# Mutating an antibody Fv against an anti-sigma factor antagonist

The target is the anti-sigma factor antagonist from a Rhodospirillales bacterium: MDLPSETTGDIVIISPAGRIDHNSAEVFTDAIVSHVDNCAESNQKAIIDMSGVTYMSSVGLRALMIAAKRSKELDVQIVVAGMQPEMKEIFEISRFHLIFDTYASVFDATTELSQ

The starting Fv, numbered sequentially along each of VH and VL: VH: QVQLVETGGGLVQPGGSLRLSCEASEITFSIYVMTWVRQAPGKGLEWVSLILNIGYESLSDSLKGRFTVSRDNSKNTMNLEMNSLRAGDTAVYYCARFSDGPIHAMDVWGQGTTVTVSS VL: AIQLTQSPSSLSASVGDRVTITCQATHDVENYLNWYQQKPGKAPKLLIYDASKLHTGVPSRFSGSGFGTTFTFTISSLQPEDIATYFCHQNRSSRMIFGPGTKVEIK

Predicted complex (target, then binder):
């Protein structure tokens, strides 16, 4: 599991890729929660760039829910951007669009968060 | 047929507390996202909170710290704990079920319970 | 945050008239826009979901259209039982927002 990130101003862009399933879900959970904690310490906002994610199992979705709960606890704004069509459908069926604000692109998300 | 019934409304002084309950008849309550929506006298609808079947809860930004939403799937109930009540919280409080499947809307509503905060 | 406006805020029309209500969003909500009817003293009732889809049991004189930021709700032939306030509602964002409502009366 490769979880690269970059920072632009007060925004951290986190870029998971590939399949997030039972083999990678624990590593993914730990990584994304660590990013949320770091954003809290640094007064940063987070964008999860999902453009490289081709599949996410129910365990991967639970990892995102854990991150969302942590972000709410720490008052960190976290949003999702760039979902492929299949991933967008998974989010909608799972009602995760009620958990995360979602954007078509990282650019759109960055623009909204820069206000 | 699904029915939602709200209880717990009443008259309360500013600074007081109330607990509203929503009970669902008939169903597998545990598979639905549930919501609270309120309506002040003569005003429009205002979203208050939601709670997902998987346990994630969300509240309107202006109500955080004063209101708490919870659910008990074994009793088919959702609750709204309201603290530090203000005159602006006077409203009819509706419980609503967010539909499952392809429908992205609240398809079942209760009849509401009235909360009056006297100044 | 996404905000909704509705126009007109109220209207009066005769039985049989075509009634049109517009909802505007400040941001793209795609088709995640719904319409609810609320009769006096009653709870809201879902009429139209996902911009244009008629909910089960809703009369065909009701319709909706739109995508993105501008949406239209239409009653093709107003009936006496259609006296109500009509609300648009978006759930594209994680925070649901209702429009301010349009009150419909019979002349």
């Amino acid at each position: 599991m490769d979880l690269p990130s970059e920072t632009t101003g007060d925004i951290v862009i986190i870029s998971p890729a590939g399949r997030i399933d039972h083999n990678s879900a624990e590593v993914f959970t730990d990584a994304i929660v660590s990013h949320v904690d770091n954003c809290a310490e640094s007064n940063q906002k987070a964008i999860i760039d999902m453009s490289g994610v081709t599949y996410m199992s129910s365990v991967g979705l639970r990892a995102l829910m854990i991150a969302a709960k942590r972000s709410k606890e720490l008052d960190v704004q976290i949003v999702v951007a760039g979902m492929q069509p299949e991933m967008k459908e998974i989010f909608e069926i799972s009602r995760f669009h009620l958990i995360f604000d979602t954007y078509a692109s990282v650019f759109d998300a960055t623009t909204e968060l820069s206000q | 047929q699904v029915q939602l019934v709200e209880t717990g409304g009443g008259l309360v002084q500013p600074g007081g507390s109330l607990r509203l309950s929503c009970e669902a008849s008939e169903i597998t309550f545990s598979i639905y996202v549930m919501t609270w929506v309120r309506q002040a006298p003569g005003k429009g609808l205002e979203w208050v909170s939601l709670i997902l079947n998987i346990g994630y809860e969300s509240l309107s930004d202006s109500l955080k710290g004063r209101f708490t939403v919870s659910r008990d799937n074994s009793k088919n109930t959702m609750n709204l704990e309201m603290n530090s009540l203000r005159a602006g919280d006077t409203a009819v409080y509706y419980c609503a079920r967010f539909s499952d499947g392809p429908i992205h809307a609240m398809d079942v509503w209760g009849q509401g319970t009235t909360v009056t905060v006297s100044s | 945050a996404i905000q909704l406006t509705q126009s007109p805020s109220s209207l009066s029309a005769s039985v049989g008239d075509r009634v049109t209500i517009t909802c505007q969003a400040t941001h793209d909500v795609e088709n995640y826009l719904n319409w609810y009817q609320q009769k006096p003293g009653k709870a809201p009732k879902l009429l139209i979901y996902d911009a244009s889809k008629l909910h089960t049991g809703v009369p065909s004189r009701f319709s909706g259209s739109g995508f993105g930021t501008t949406f239209t709700f239409t009653i093709s032939s107003l009936q006496p039982e259609d006296i109500a306030t009509y609300f648009c509602h978006q759930n594209r964002s994680s925070r649901m927002i209702f429009g301010p409502g349009t009150k419909v009366e019979i002349k």

All structures and outcomes here come from computational prediction, with no assay behind them.

## 1. Mutant at VH 56, VL 91 and VL 94

Y to Q at VH position 56, N to Q at VL position 91 and S to Y at VL position 94 give a large predicted loss. Originally, VH Y56 rests against target A68, K69 and I99, VL N91 grazes target H97, and VL S94 hydrogen-bonds to target D101. The mutant cannot be placed reliably, so lost aromatic packing and crowding at VL 94 are only possible causes. The starting Fv remains the working design.

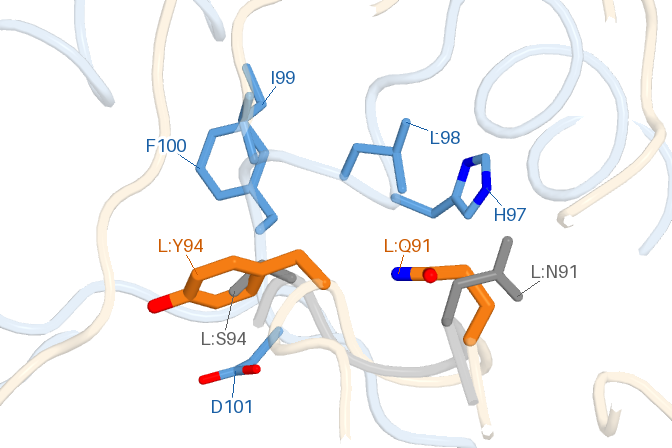
S to Y at VL position 94 and N to Q at VL position 91 are shown with old side chains gray, new ones orange and target H97 through D101 blue. The close-ups each come from a single predicted structure, whose polar contacts are dashed; the text counts only contacts that most of the models share.

## 2. Mutant at VH 57 and VL 94

Combining E to D at VH position 57 with S to M at VL position 94 is expected to reduce affinity sharply. VH E57 forms a salt bridge with target K72, which the shorter aspartate might struggle to reach. Methionine lacks the hydroxyl that VL S94 offers target D101. With no dependable mutant structure, either mutation could be responsible, and both are dropped.

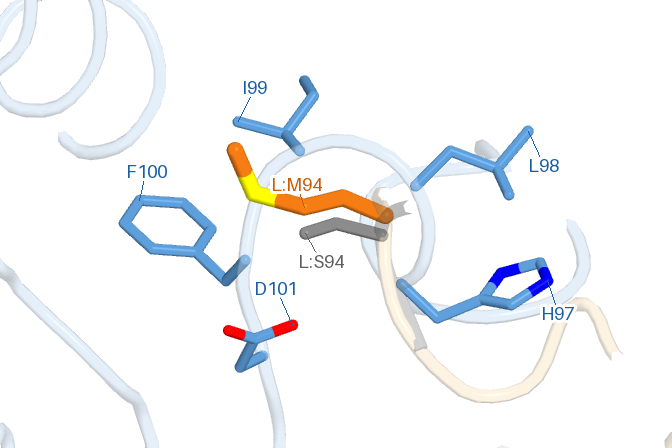
S to M at VL position 94 appears with target H97 through D101.

## 3. Mutant at VH 52 and VL 32

With L to Y at VH position 52 and Y to W at VL position 32, the modelled interaction gets much weaker. VH L52 lies against target R95 and I99, while VL Y32 hydrogen-bonds to target E92. Both replacements add bulk, and tryptophan removes a hydroxyl, but the mutant's placement is too uncertain to show what matters. Neither is kept.

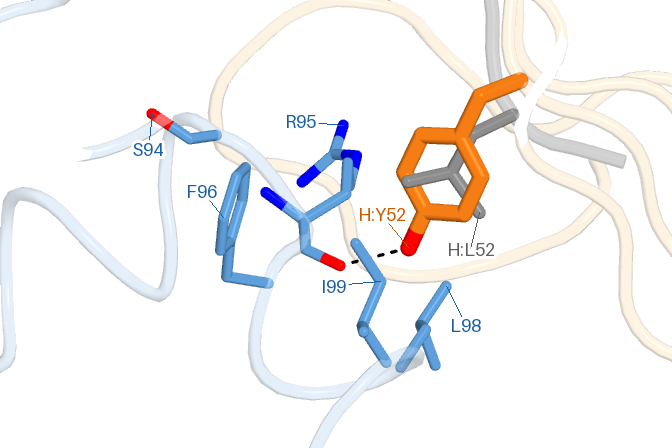
L to Y at VH position 52 is drawn with target R95, L98 and I99.

## 4. Mutant at VH 52 and 104

In VH, L to F at position 52 plus H to Q at position 104 is predicted to be advantageous. F52, in CDR-H2, retains leucine's contacts with target R95 and I99 and also reaches M65 and L98, although VH V33 loses its contact with L98. In CDR-H3, where histidine only skimmed the surface, Q104 packs against target R95 and hydrogen-bonds to H97 and the E92 backbone. Broader nonpolar packing and new hydrogen bonds may both contribute. The pair enters the working design.

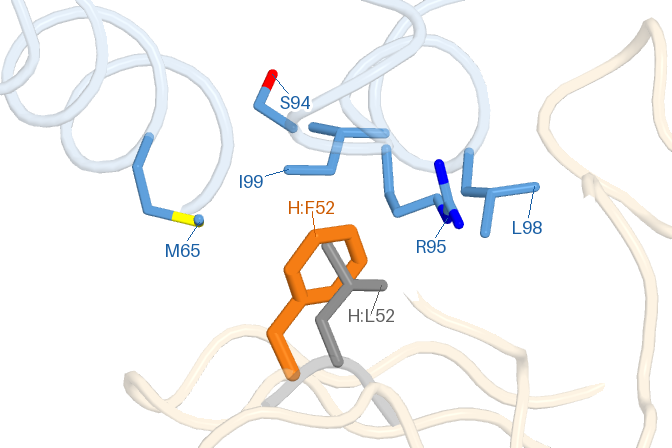
L to F at VH position 52 is shown among target M65, R95, L98 and I99.

## 5. Mutant at VL 91

N to V at VL position 91 is expected to enhance affinity. This CDR-L3 residue only brushes target H97 and L98 before and after, so contacts do not explain the gain. Valine may suit the nonpolar surroundings or steady the loop. It is carried forward.

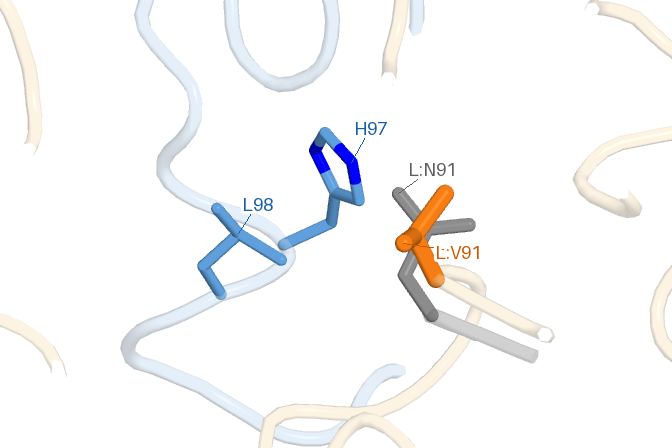
N to V at VL position 91 appears with target H97 and L98.

## 6. Mutant at VH 100 and VL 32

D to N at VH position 100 with Y to F at VL position 32 is predicted to be tolerated, with essentially no change. VH 100 stays marginal to target R95. VL F32 keeps the ring against target E92 and adds H97, suggesting that the hydroxyl is dispensable here. VL E30, however, now sits near the similarly charged target E92. The working design is unchanged.

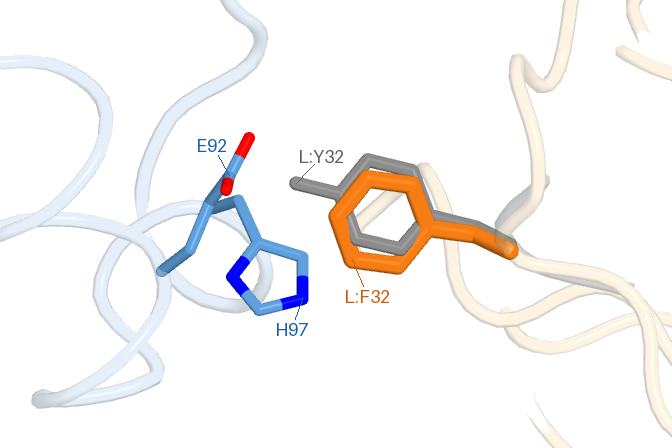
Y to F at VL position 32 is drawn with target E92 and H97.

## 7. Mutant at VH 50, 52 and 54

The VH mutations L to I at position 50, F to D at position 52 and I to M at position 54 bring a large predicted loss. VH I50 gains packing against target L98, and VH M54 adds contacts with target F96 and K69. VH D52, though, gives up the ring's packing against target R95, L98 and I99. Placing a charge by this largely nonpolar patch plausibly outweighs the additions. All three are discarded.

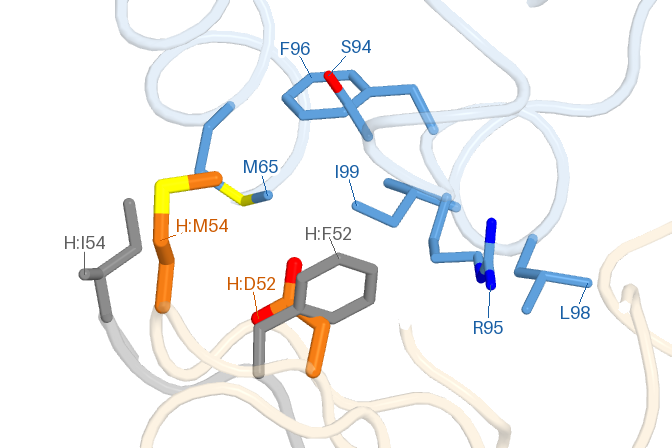
F to D at VH position 52 and I to M at VH position 54 appear with target M65, R95, F96, L98 and I99.

## 8. Mutant at VH 54, 55 and 99

Changing VH by I to M at position 54, G to W at position 55 and S to K at position 99 is predicted to be very damaging. VH W55 reaches target R62 and M65, but VH M54 has no stable contact. VH K99 preserves the backbone hydrogen bond to target R95, while neighbouring VH F98 stops packing against that arginine. The larger side chains may displace both loops. None is retained.

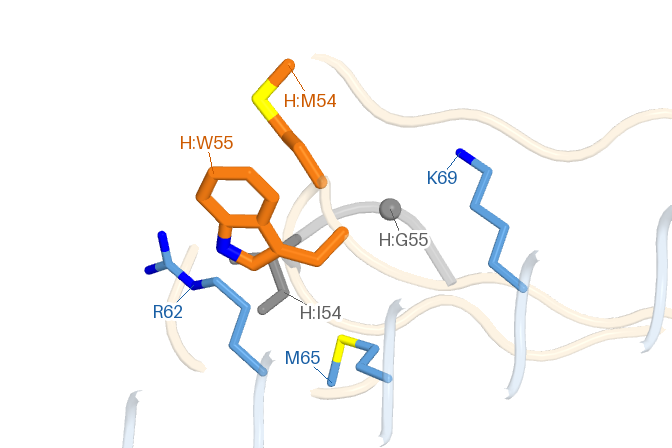
G to W at VH position 55 and I to M at VH position 54 are shown with target R62, M65 and K69.

## 9. Mutant at VL 92

R to L at VL position 92 makes the modelled interaction far weaker. Arginine hydrogen-bonds to both the backbone and side chain of target T102. Leucine's side chain can do neither and hardly reaches the target. Those lost bonds probably explain the result, which a new bond from VL H27 to target E112 does not rescue. Arginine stays.

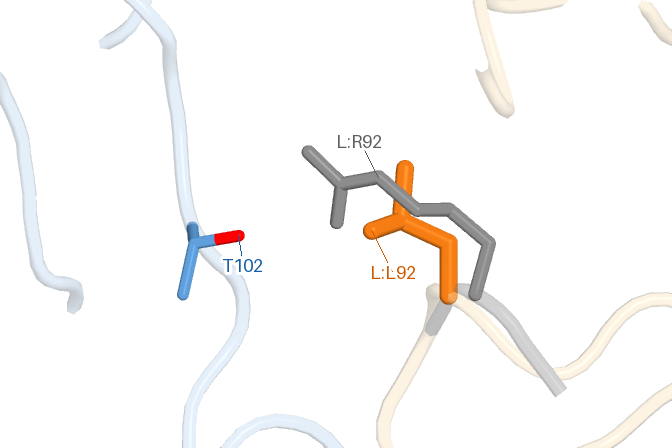
R to L at VL position 92 is drawn with target T102.

## 10. Mutant at VH 53, VH 54 and VL 94

N to P at VH position 53, I to T at VH position 54 and S to T at VL position 94 yield a predicted gain. VH 53 makes no lasting contact either way, and VH 54 still meets target M65. VL T94 preserves serine's hydrogen bonds to target D101 and extends its packing from L98 to I99, F100 and D101. Adding a methyl while keeping the hydroxyl is an attractive explanation, though proline could also help by stiffening CDR-H2. All three join the working design.

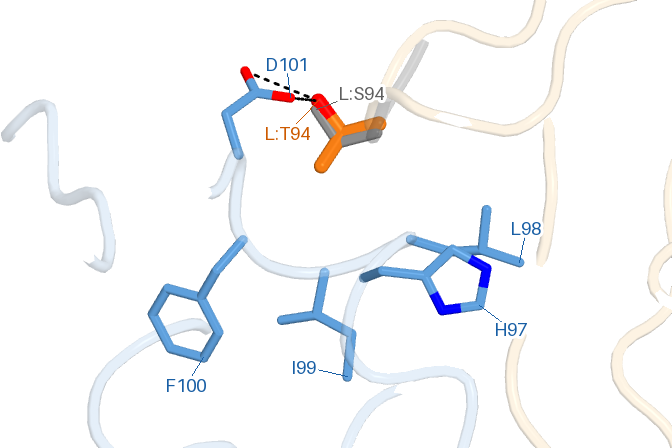
S to T at VL position 94 appears with target H97 through D101.

## 11. Mutant at VH 33, 98 and 101

In VH, V to L at position 33, F to N at position 98 and G to D at position 101 are expected to reduce affinity greatly. VH L33 still touches target R95, but VH N98 loses the ring's contacts with target R95 and L98. Backbone hydrogen bonds from VH 101 and 103 to R95 disappear, although VH D100 gains one. This suggests a disturbed CDR-H3 fit around the arginine. The mutant is set aside.

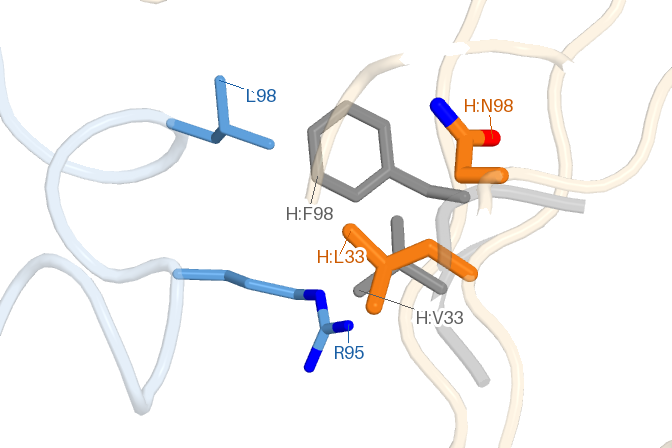
V to L at VH position 33 and F to N at VH position 98 are shown with target R95 and L98.

## 12. Mutant at VH 54, 103 and 104

T to I at position 54, I to R at position 103 and Q to H at position 104, all in VH, produce a predicted loss. The first two preserve their contacts with target M65 and R95, respectively. VH H104 packs against target E92 and R95 but lacks glutamine's hydrogen bonds. This fits a role for glutamine in mutant 4, though neither comparison isolates it. The working design stands.

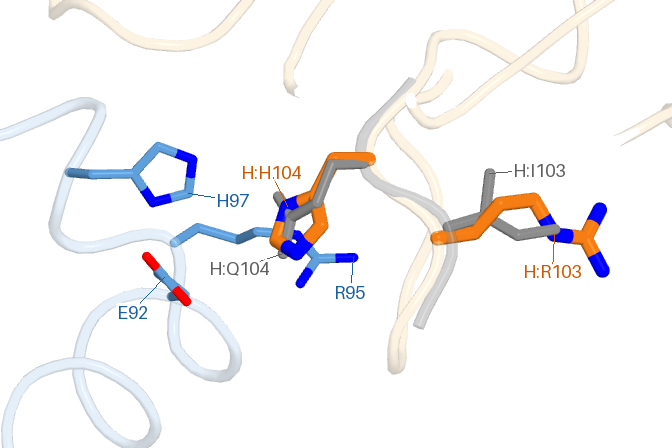
Q to H at VH position 104 and I to R at VH position 103 appear with target E92, R95 and H97.

## 13. Mutant at VH 50

L to Y at VH position 50 is predicted to be damaging. Tyrosine maintains packing against target L98 and adds a hydrogen bond to its backbone, so the contacts leave the loss unexplained. Accommodating the larger, more polar side chain may cost more than the bond returns. Leucine is retained.

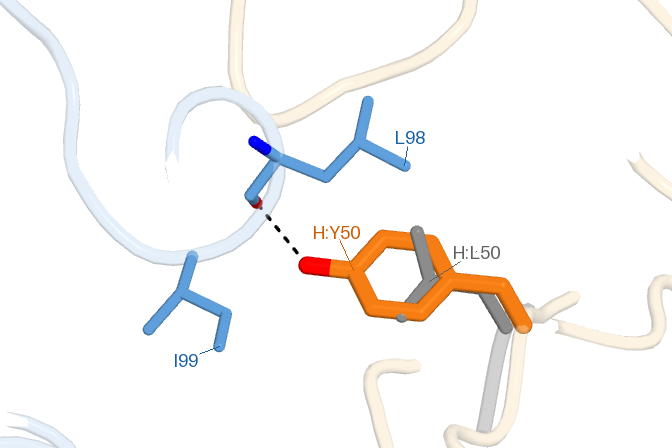
L to Y at VH position 50 is drawn with target L98 and I99.

## 14. Mutant at VH 56, VH 58 and VL 32

After Y to D at VH position 56, S to F at VH position 58 and Y to N at VL position 32, the modelled interaction gets weaker. VH F58 takes over the target surface that VH Y56 covered, and VH D56 forms a salt bridge with target K69. However, VH E57 loses its bonds to target K72, and VL 32 loses target E92 and H97. These losses apparently outweigh the new contacts, and the mutations are not adopted.

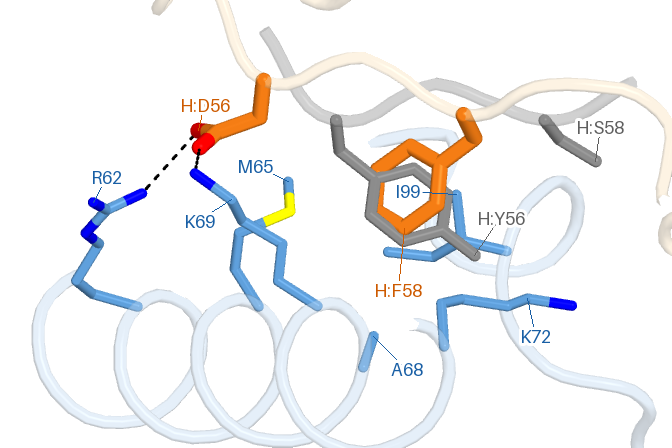
Y to D at VH position 56 and S to F at VH position 58 are shown with target M65, A68, K69, K72 and I99.

## What this target wants from a binder

The best design is mutant 10, with a large predicted gain over the start. It carries VH F52, P53, T54 and Q104, and VL V91 and T94.

Its sequence: VH: QVQLVETGGGLVQPGGSLRLSCEASEITFSIYVMTWVRQAPGKGLEWVSLIFPTGYESLSDSLKGRFTVSRDNSKNTMNLEMNSLRAGDTAVYYCARFSDGPIQAMDVWGQGTTVTVSS VL: AIQLTQSPSSLSASVGDRVTITCQATHDVENYLNWYQQKPGKAPKLLIYDASKLHTGVPSRFSGSGFGTTFTFTISSLQPEDIATYFCHQVRSTRMIFGPGTKVEIK

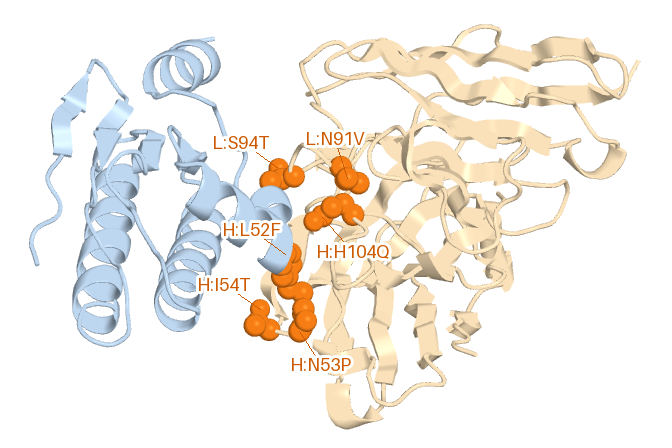
The whole final complex shows the target in pale blue and the binder in pale orange, with side chains that differ from the start as orange spheres.

The predictions favor aromatic packing: VH F52 and F98 against target R95 and L98, VH Y56 across target M65, A68, K69, K72 and I99, and tyrosine or phenylalanine at VL 32 beside target E92 and H97. Single mutations support leucine over tyrosine at VH 50 and valine over asparagine at VL 91.

They also favor well-placed polar groups. The CDR-H3 backbone at 99, 101 and 103 holds target R95, VH Q104 bonds to target E92 and H97, and the small hydroxyl-bearing VL T94 meets target D101. Acidic VH E57 and VL E30 pair with target K72 and K88, respectively. VL R92, bonded to target T102, has the most direct support.

The predictions disfavor leucine at VL 92 and, on evidence from combined mutations only, bulk at VL 94 or VH 55 and small polar replacements for the interface rings. An added contact does not by itself ensure a predicted gain.